# A helical minibinder against YhbY, edit by edit

The starting design was an 85-residue minibinder that laid its third and fourth helices against YhbY, a ribosome assembly RNA-binding protein from Gammaproteobacteria. All structures and binding effects here are computed predictions, not experimental measurements.

Target: MSLSETQKRYLRGLGHQLKPIVMVGEAGLSASLLQEYETTLAHHELIKVRVKVGDRVERDALVNELCAKGKAELVQRVGNTALLYRPNPDKKKIVLPNP

Starting design: GEEEKRAIERAIKREARRILDEVARTGDVRRFRRLLEWIGRNPDNAEDLMWFITYEIVKRGLSPELERRLLRIIDEVAEEAAAAQ

Predicted structure:
Amino acid sequence: MSLSETQKRYLRGLGHQLKPIVMVGEAGLSASLLQEYETTLAHHELIKVRVKVGDRVERDALVNELCAKGKAELVQRVGNTALLYRPNPDKKKIVLPNP
Amino acid sequence: GEEEKRAIERAIKREARRILDEVARTGDVRRFRRLLEWIGRNPDNAEDLMWFITYEIVKRGLSPELERRLLRIIDEVAEEAAAAQ
Repeated sequence: MSLSETQKRYLRGLGHQLKPIVMVGEAGLSASLLQEYETTLAHHELIKVRVKVGDRVERDALVNELCAKGKAELVQRVGNTALLYRPNPDKKKIVLPNP
Repeated sequence: GEEEKRAIERAIKREARRILDEVARTGDVRRFRRLLEWIGRNPDNAEDLMWFITYEIVKRGLSPELERRLLRIIDEVAEEAAAAQ
């Protein structure tokens, strides 16, 4: 909602080569995984997460939950991997282009 | 070996760029879909290659409708590849 198409394209460019650094498996969103996710998202601002669970409906629900809990924007998803963005104004690393 | 894998990856990327240039001229997505389906049969790096191809699509400044069609094809093929793993 807060990202323009221009900004999403920019973030796709920065992130297309990233490797997933948060992995969600059949255990789902444990407290320790959510703590790792929050720390990682705050530090990097743009991360790939891999969500490999049950079927695509369950996978999509978990991706949506990660976005909601992390207050992150979904930039792009390909298969089981999603590129998520949340700016950290206290430790800003990524400067977005104008909308 | 690793050098052969990198050479194959470079060839796939080169072919993807060529096909996307053709799609930009013609609007015909059939070769693009076939390439994506071929890529999906190699699960070790299929998602990485598909991420590369999404980037190549958006770089080209295609019409929004054509861009959405290509990204939808990637999503469909990536789902099939992910389901096979």

On binder helix 3, Trp51 lay across the target's strands, with Met50 against target Val78. Binder Glu47 and Asp48 formed salt bridges with target Arg50 and Lys19, while binder Tyr55 and Val58 rested on the target helix bearing Arg9, Gly13 and His16. From binder helix 4, Glu67, Asp75 and Glu79 reached toward target arginines.

## 1. R69E

Binder Arg69, on helix 4, had no lasting contact with the target. With R69E made, binding was predicted to be comparable, and the starting design remained the running best. The glutamate found no partner either, which probably explains why reversing the charge mattered so little.

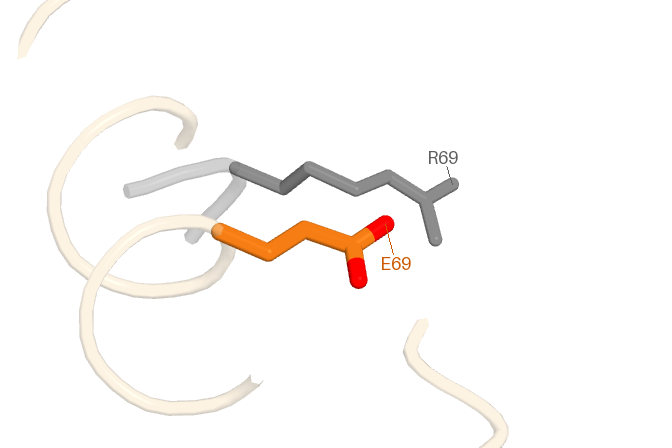
R69E, with the old side chain gray and the new one orange; target residues, blue in the close-ups, are too distant to appear here. Throughout, dashed lines are the polar contacts of just the one model drawn; the text goes by what most predictions agree on, which may be fewer bonds.

## 2. I74Y

Binder Ile74, on helix 4, only grazed target Val78. The predicted outcome for I74Y, against the running best, was a loss. Tyrosine packed against target Gln76 and Val78 and hydrogen-bonded to Gln76. Those added contacts don't explain the loss, though the larger ring may have been awkward to accommodate.

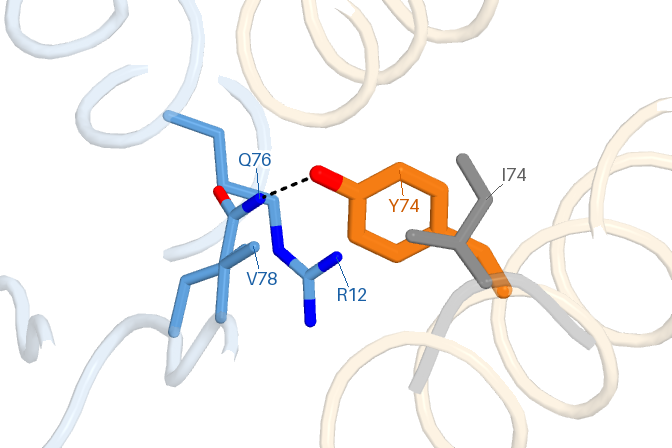
I74Y near target Arg12, Gln76 and Val78, with the old binder laid onto the new pose.

## 3. F32L+W51F

Binder Phe32, on helix 2, was out of contact, whereas Trp51 covered target Lys48, Gln76, Arg77, Val78, Thr81 and Leu83. If I had to sum up the prediction for F32L+W51F in a word, it would be better, and both edits were carried forward.

Leu32 also stayed clear of the target. Phe51 kept target Lys48, Gln76, Val78 and Thr81, and binder Glu47 now nestled against target Val78 and Gly79. I suspect the smaller ring let helix 3 settle more comfortably, but neither edit was tested alone.

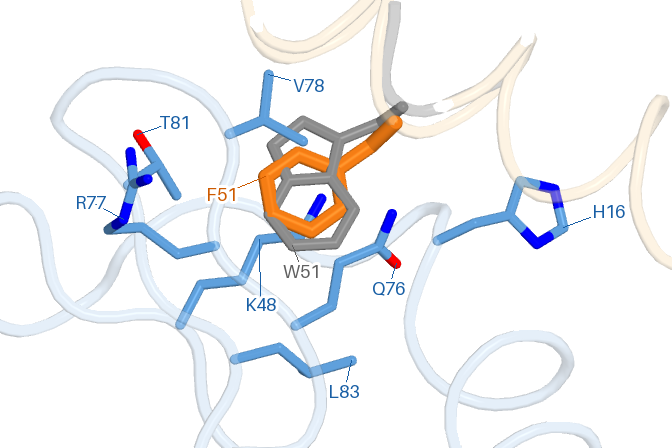
W51F among target His16, Lys48, Gln76, Arg77, Val78, Thr81 and Leu83.

## 4. F52Y

Binder Phe52, on helix 3, leaned on target His16. For the F52Y variant, predicted binding persisted about unchanged, so phenylalanine stayed. Tyrosine met the same histidine, suggesting that the ring made the contact and the hydroxyl added little.

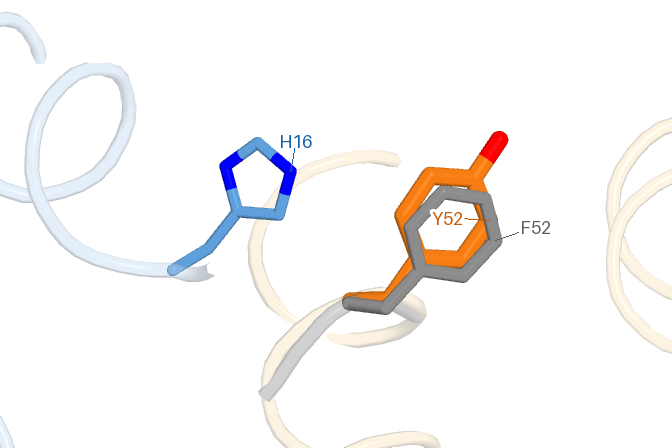
F52Y beside target His16.

## 5. A82L

Binder Ala82, near the end of helix 4, just brushed target Asn80. A82L strengthened predicted binding and joined the running best. Leucine packed against target Gly79, although binder Ala78 lost its contact with target Val78. Glycine leaves a loop's backbone exposed, and the longer nonpolar side chain plausibly covered surface that alanine could not reach.

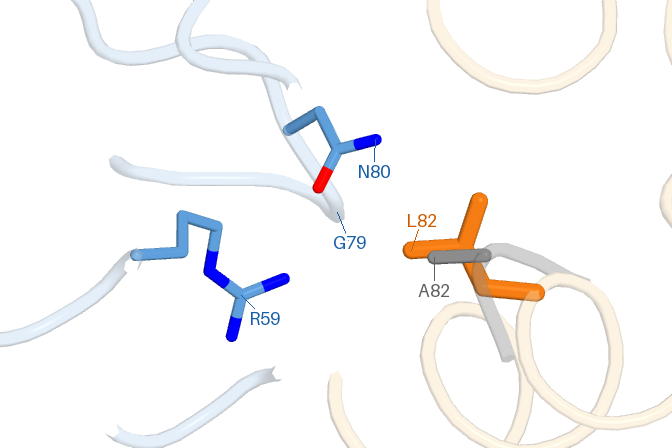
A82L near target Arg59, Gly79 and Asn80.

## 6. F51A

Binder Phe51 sat against target Lys48, Gln76, Val78 and Thr81. F51A was strongly unfavorable for predicted binding and was dropped. Alanine managed only a glancing touch on target His16, and binder Glu47 lost its packing on target Val78 and Gly79 and its hydrogen bond to the Asn80 backbone. The ring apparently both filled the middle of the interface and kept its neighbour in position.

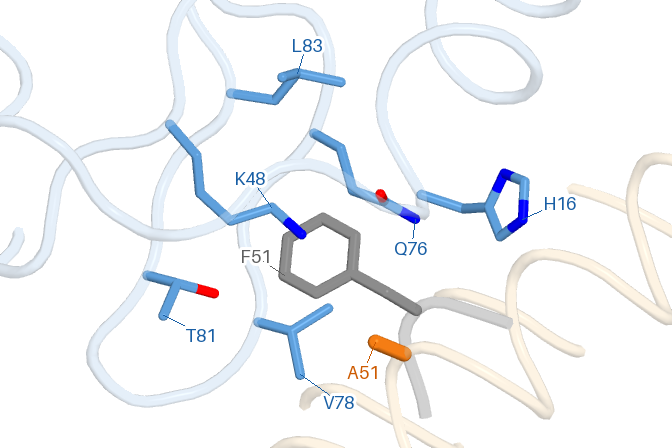
F51A facing target His16, Lys48, Gln76, Val78 and Thr81.

## 7. T54H

Binder Thr54, on helix 3, lightly touched target Gln76 and Val78. With T54H made, binding was expected to be poorer, and the edit was not kept. Histidine packed against target Arg12 and Gln76 and hydrogen-bonded to the latter, while the backbone of binder Val58 gained a hydrogen bond to target Arg9. The contacts alone don't account for the result; perhaps partly burying a polar ring cost more than those bonds repaid.

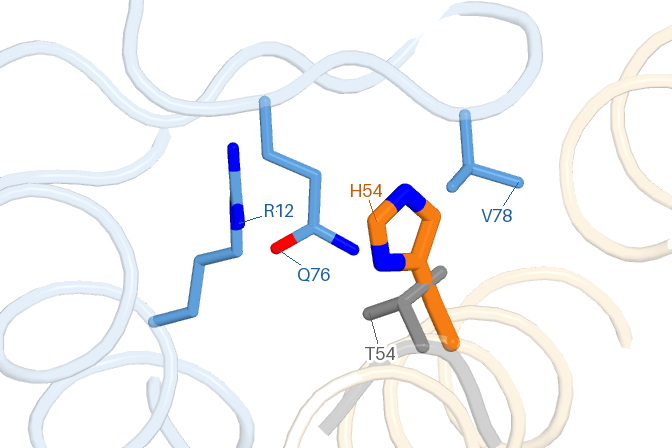
T54H beside target Arg12, Gln76 and Val78.

## 8. F51Y+E79A

Binder Phe51 lay on the target's strands, and Glu79, on helix 4, packed against target Arg56 and formed salt bridges with Arg59 and Arg77. The computed outcome for F51Y+E79A, relative to the running best, was a large loss.

The complex could not be modelled reliably, so there were no new contacts to read. A hydroxyl forced into a snug site, the missing salt bridges, or both could have been responsible.

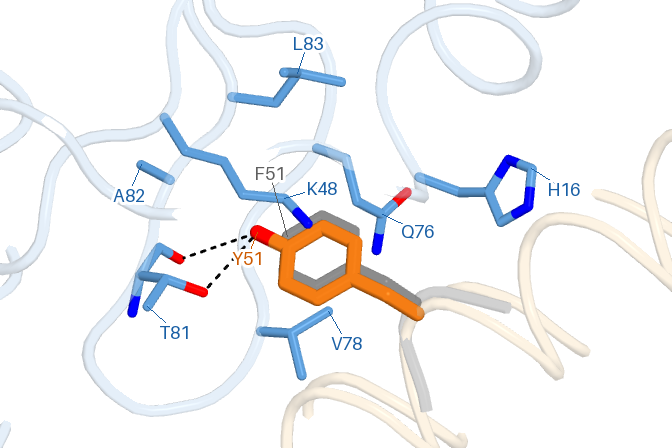
F51Y with target His16, Lys48, Gln76, Val78 and Thr81.

## 9. F51V+D75S

Binder Phe51 covered the patch around target Val78, and Asp75, on helix 4, paired with target Arg77. In a word, the prediction for F51V+D75S was worse, and by a wide margin.

Valine reached only target His16 and Val78, and serine scarcely met Arg77. Binder Glu47 traded packing on target Val78 for Asn80, and binder Asp48 gained a salt bridge to target Arg50. An underfilled site at position 51 would fit the alanine result, though the serine may have contributed.

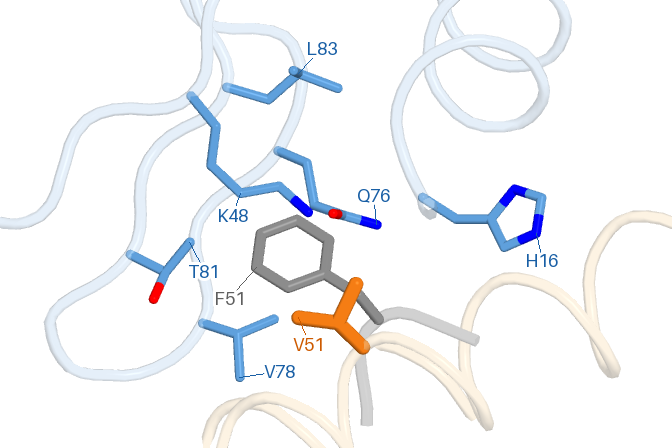
F51V among target His16, Lys48, Gln76, Val78 and Thr81.

## 10. L70M

Binder Leu70, on helix 4, made no sustained target contact. For the L70M variant, modelled binding stayed much the same, and leucine was retained. Methionine did not engage the target either, so this looked like a conservative exchange outside the interface.

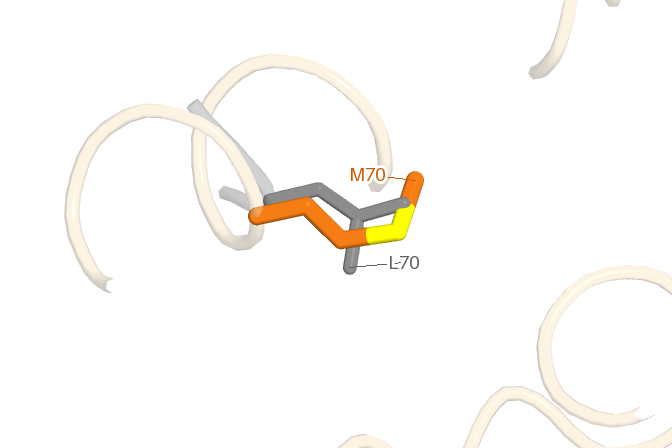
L70M, with no target residue near enough to draw.

## 11. R30E+L82E

Binder Arg30, on helix 2, had no regular target partner, while Leu82 covered target Gly79. R30E+L82E greatly weakened predicted binding.

Glu30 remained out of contact, and Glu82 made a salt bridge with target Lys52 and a hydrogen bond to Asn80. These polar links may have been a poor substitute for leucine's packing, but the charge reversal at position 30 could also have unsettled the binder.

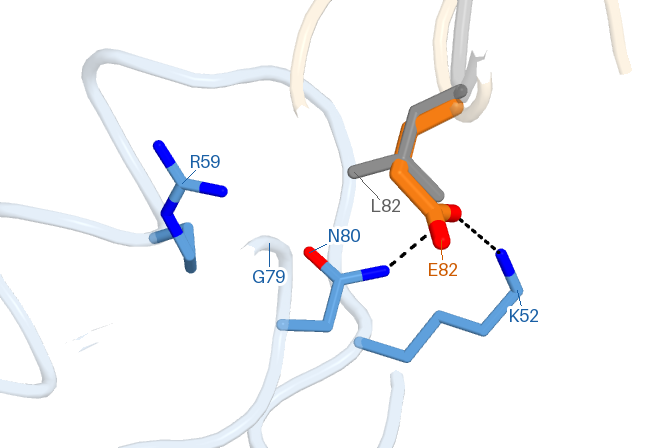
L82E near target Lys52, Arg59, Gly79 and Asn80.

## 12. E47D+F51E

Binder Glu47 packed against target Val78 and Gly79 and hydrogen-bonded to Thr81 and the Asn80 backbone, a turn away from binder Phe51 on the strands. E47D+F51E was highly unfavorable for computed binding.

The binder shifted. Its Asp47 engaged target Arg50, Lys52 and Asn80, and its Glu51 paired with target Lys48 and Arg50. More salt bridges formed elsewhere, but binder Met50, Tyr55 and Val58 lost their packing on target Val78, Gly13 and Arg9, respectively. Even on this basic surface, charge pairs seemed unable to replace a nonpolar fit.

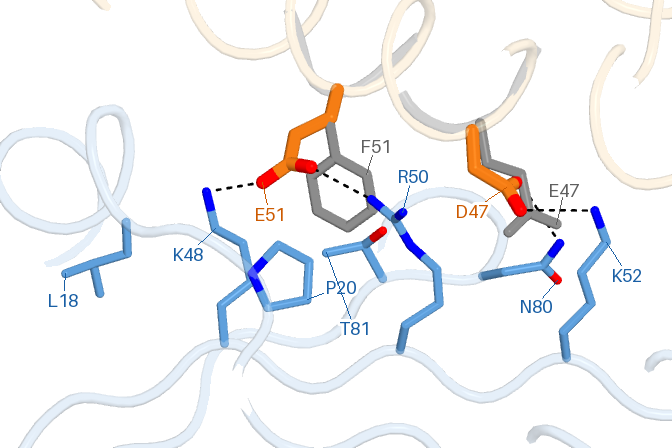
E47D+F51E near target Lys48, Arg50, Lys52, Asn80 and Thr81, with the old binder laid onto the new pose.

## 13. D75N

Binder Asp75 formed a salt bridge with target Arg77. With D75N made, binding was predicted to be comparable, so aspartate stayed. Asparagine only skimmed target Gln76, Arg77 and Val78, and the backbone of binder Val58 picked up a hydrogen bond to target Arg9. Either the bridge was worth little or the new bond offset its loss.

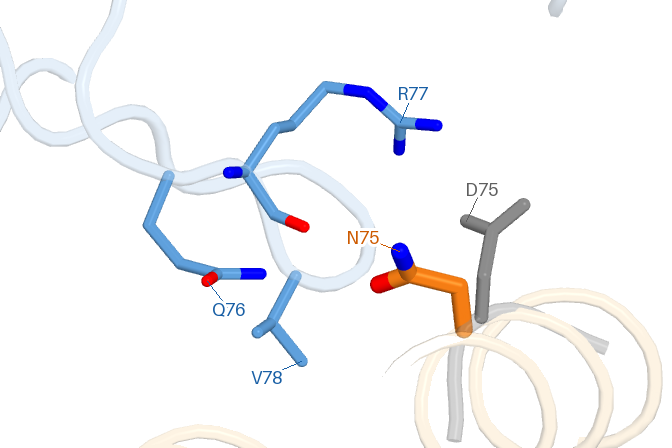
D75N beside target Gln76, Arg77 and Val78.

## 14. Y55F

Binder Tyr55, on helix 3, rested on target Gly13 and His16. The predicted outcome for Y55F, against the running best, was a wash, and tyrosine remained. Phenylalanine preserved both contacts, implying that the hydroxyl was dispensable.

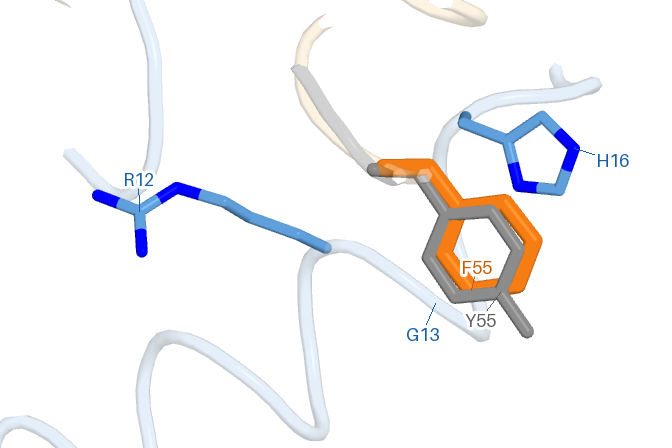
Y55F against target Arg12, Gly13 and His16.

## 15. E47N+Y55D

Binder Glu47 gripped the target from Val78 to Thr81, and binder Tyr55 covered target Gly13 and His16. My short summary of the prediction for E47N+Y55D would be much worse.

Asparagine hydrogen-bonded to target Thr81 and the Val78 backbone but lacked glutamate's packing. Aspartate hardly reached the target helix, and binder Asp75 lost its bridge to target Arg77. Both shorter side chains probably left surface uncovered, and I can't divide the blame between them.

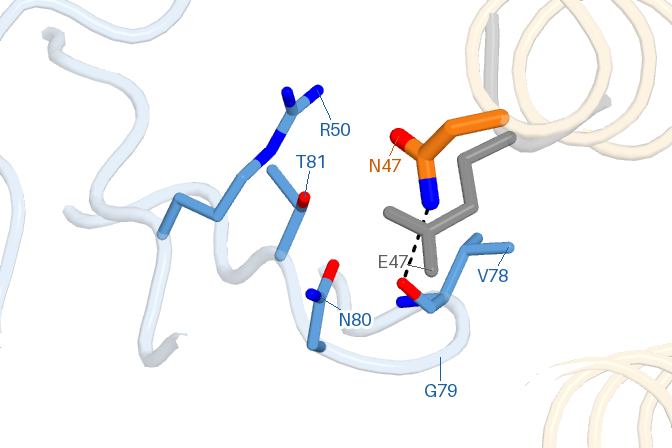
E47N near target Arg50, Val78, Gly79, Asn80 and Thr81.

## 16. E67L

Binder Glu67, on helix 4, paired with target Arg9. For the E67L variant, predicted binding held about level, and the running best stood. Leucine made no lasting contact, and binder Asp75 and Glu79 both lost their bridges to target Arg77. These charge pairs probably contributed little, as is common where water competes for them.

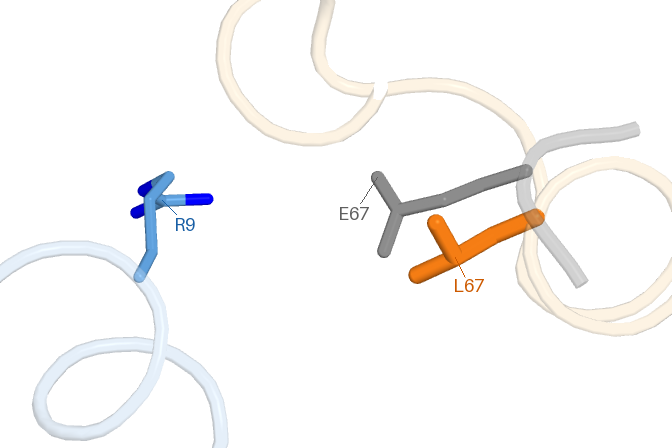
E67L beside target Arg9.

## 17. T54I

Binder Thr54 was still only brushing target Gln76 and Val78. T54I strengthened modelled binding and was carried forward. Isoleucine packed against target Arg12 and Gln76. Histidine had reached the same pair and fared worse, so the advantage probably lay in keeping threonine's branched shape while offering a nonpolar surface to the carbon stems of those side chains.

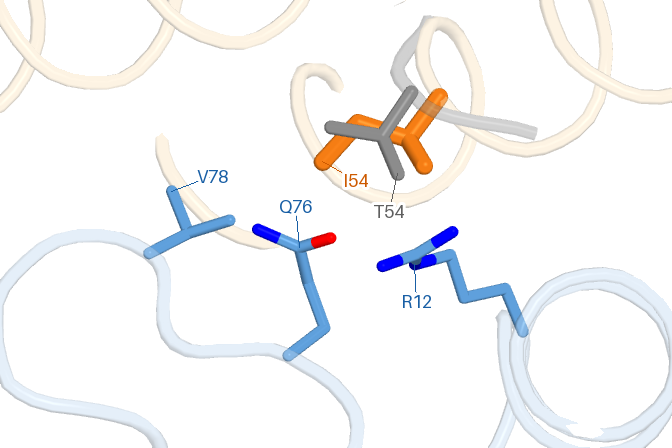
T54I beside target Arg12, Gln76 and Val78.

## 18. E47M+I54F

Binder Glu47 held the target's Val78 to Thr81 stretch, and binder Ile54 lay against target Arg12 and Gln76. E47M+I54F was very unfavorable for predicted binding.

Methionine kept only target Val78, forfeiting both hydrogen bonds, and phenylalanine kept only Gln76. Binder Asp48 gained a bridge to target Arg50, and binder Leu82 reached target Asn80. The lost hydrogen bonds, an ill-fitting ring at position 54, or both presumably outweighed those additions.

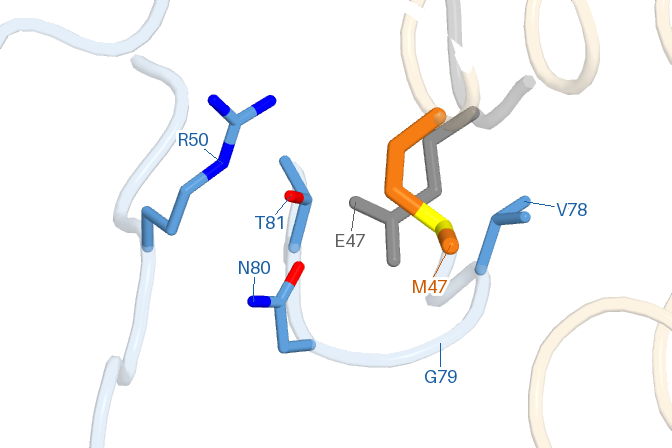
E47M near target Arg50, Val78, Gly79, Asn80 and Thr81.

## The overall best

The best design carried F32L+W51F+T54I+A82L. It was predicted to bind far better than the start, with a confidently modelled interface.

Final design: GEEEKRAIERAIKREARRILDEVARTGDVRRLRRLLEWIGRNPDNAEDLMFFIIYEIVKRGLSPELERRLLRIIDEVAEEALAAQ

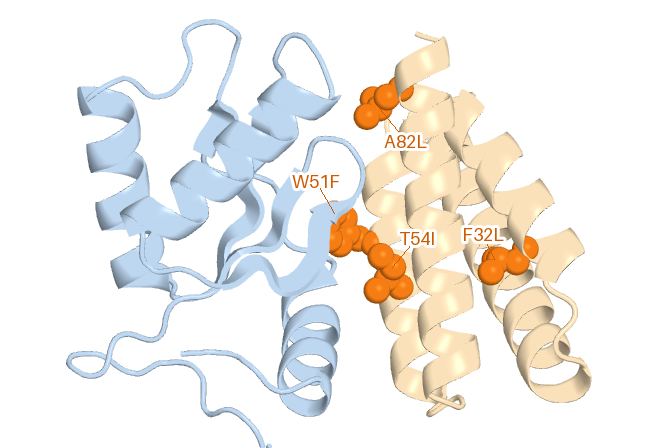
The final complex, with the target pale blue, the binder pale orange and side chains that differ from the start as orange spheres.

## What YhbY wants from a binder

The predictions favor close nonpolar packing, centred on a phenylalanine at binder position 51 against target Lys48, Gln76, Val78 and Thr81. Around it they favor isoleucine at 54 against target Arg12 and Gln76, tyrosine or phenylalanine at 55 over target Gly13 and His16, and leucine at 82 on target Gly79.

Glutamate at binder position 47, hydrogen-bonded to target Asn80 and Thr81, looks worth keeping, as does binder Glu79, although both were changed only alongside other edits. The salt bridges from binder positions 67 and 75 appeared individually expendable.

The predictions argue against shrinking position 51, placing rings at 54 or tyrosine at 74, and, less certainly, putting acids at 51, 55 or 82. Although this face of YhbY is rich in positive charge, extra salt bridges and hydrogen bonds were a poor guide to predicted binding, which seemed to depend more on side chains of the right size and shape.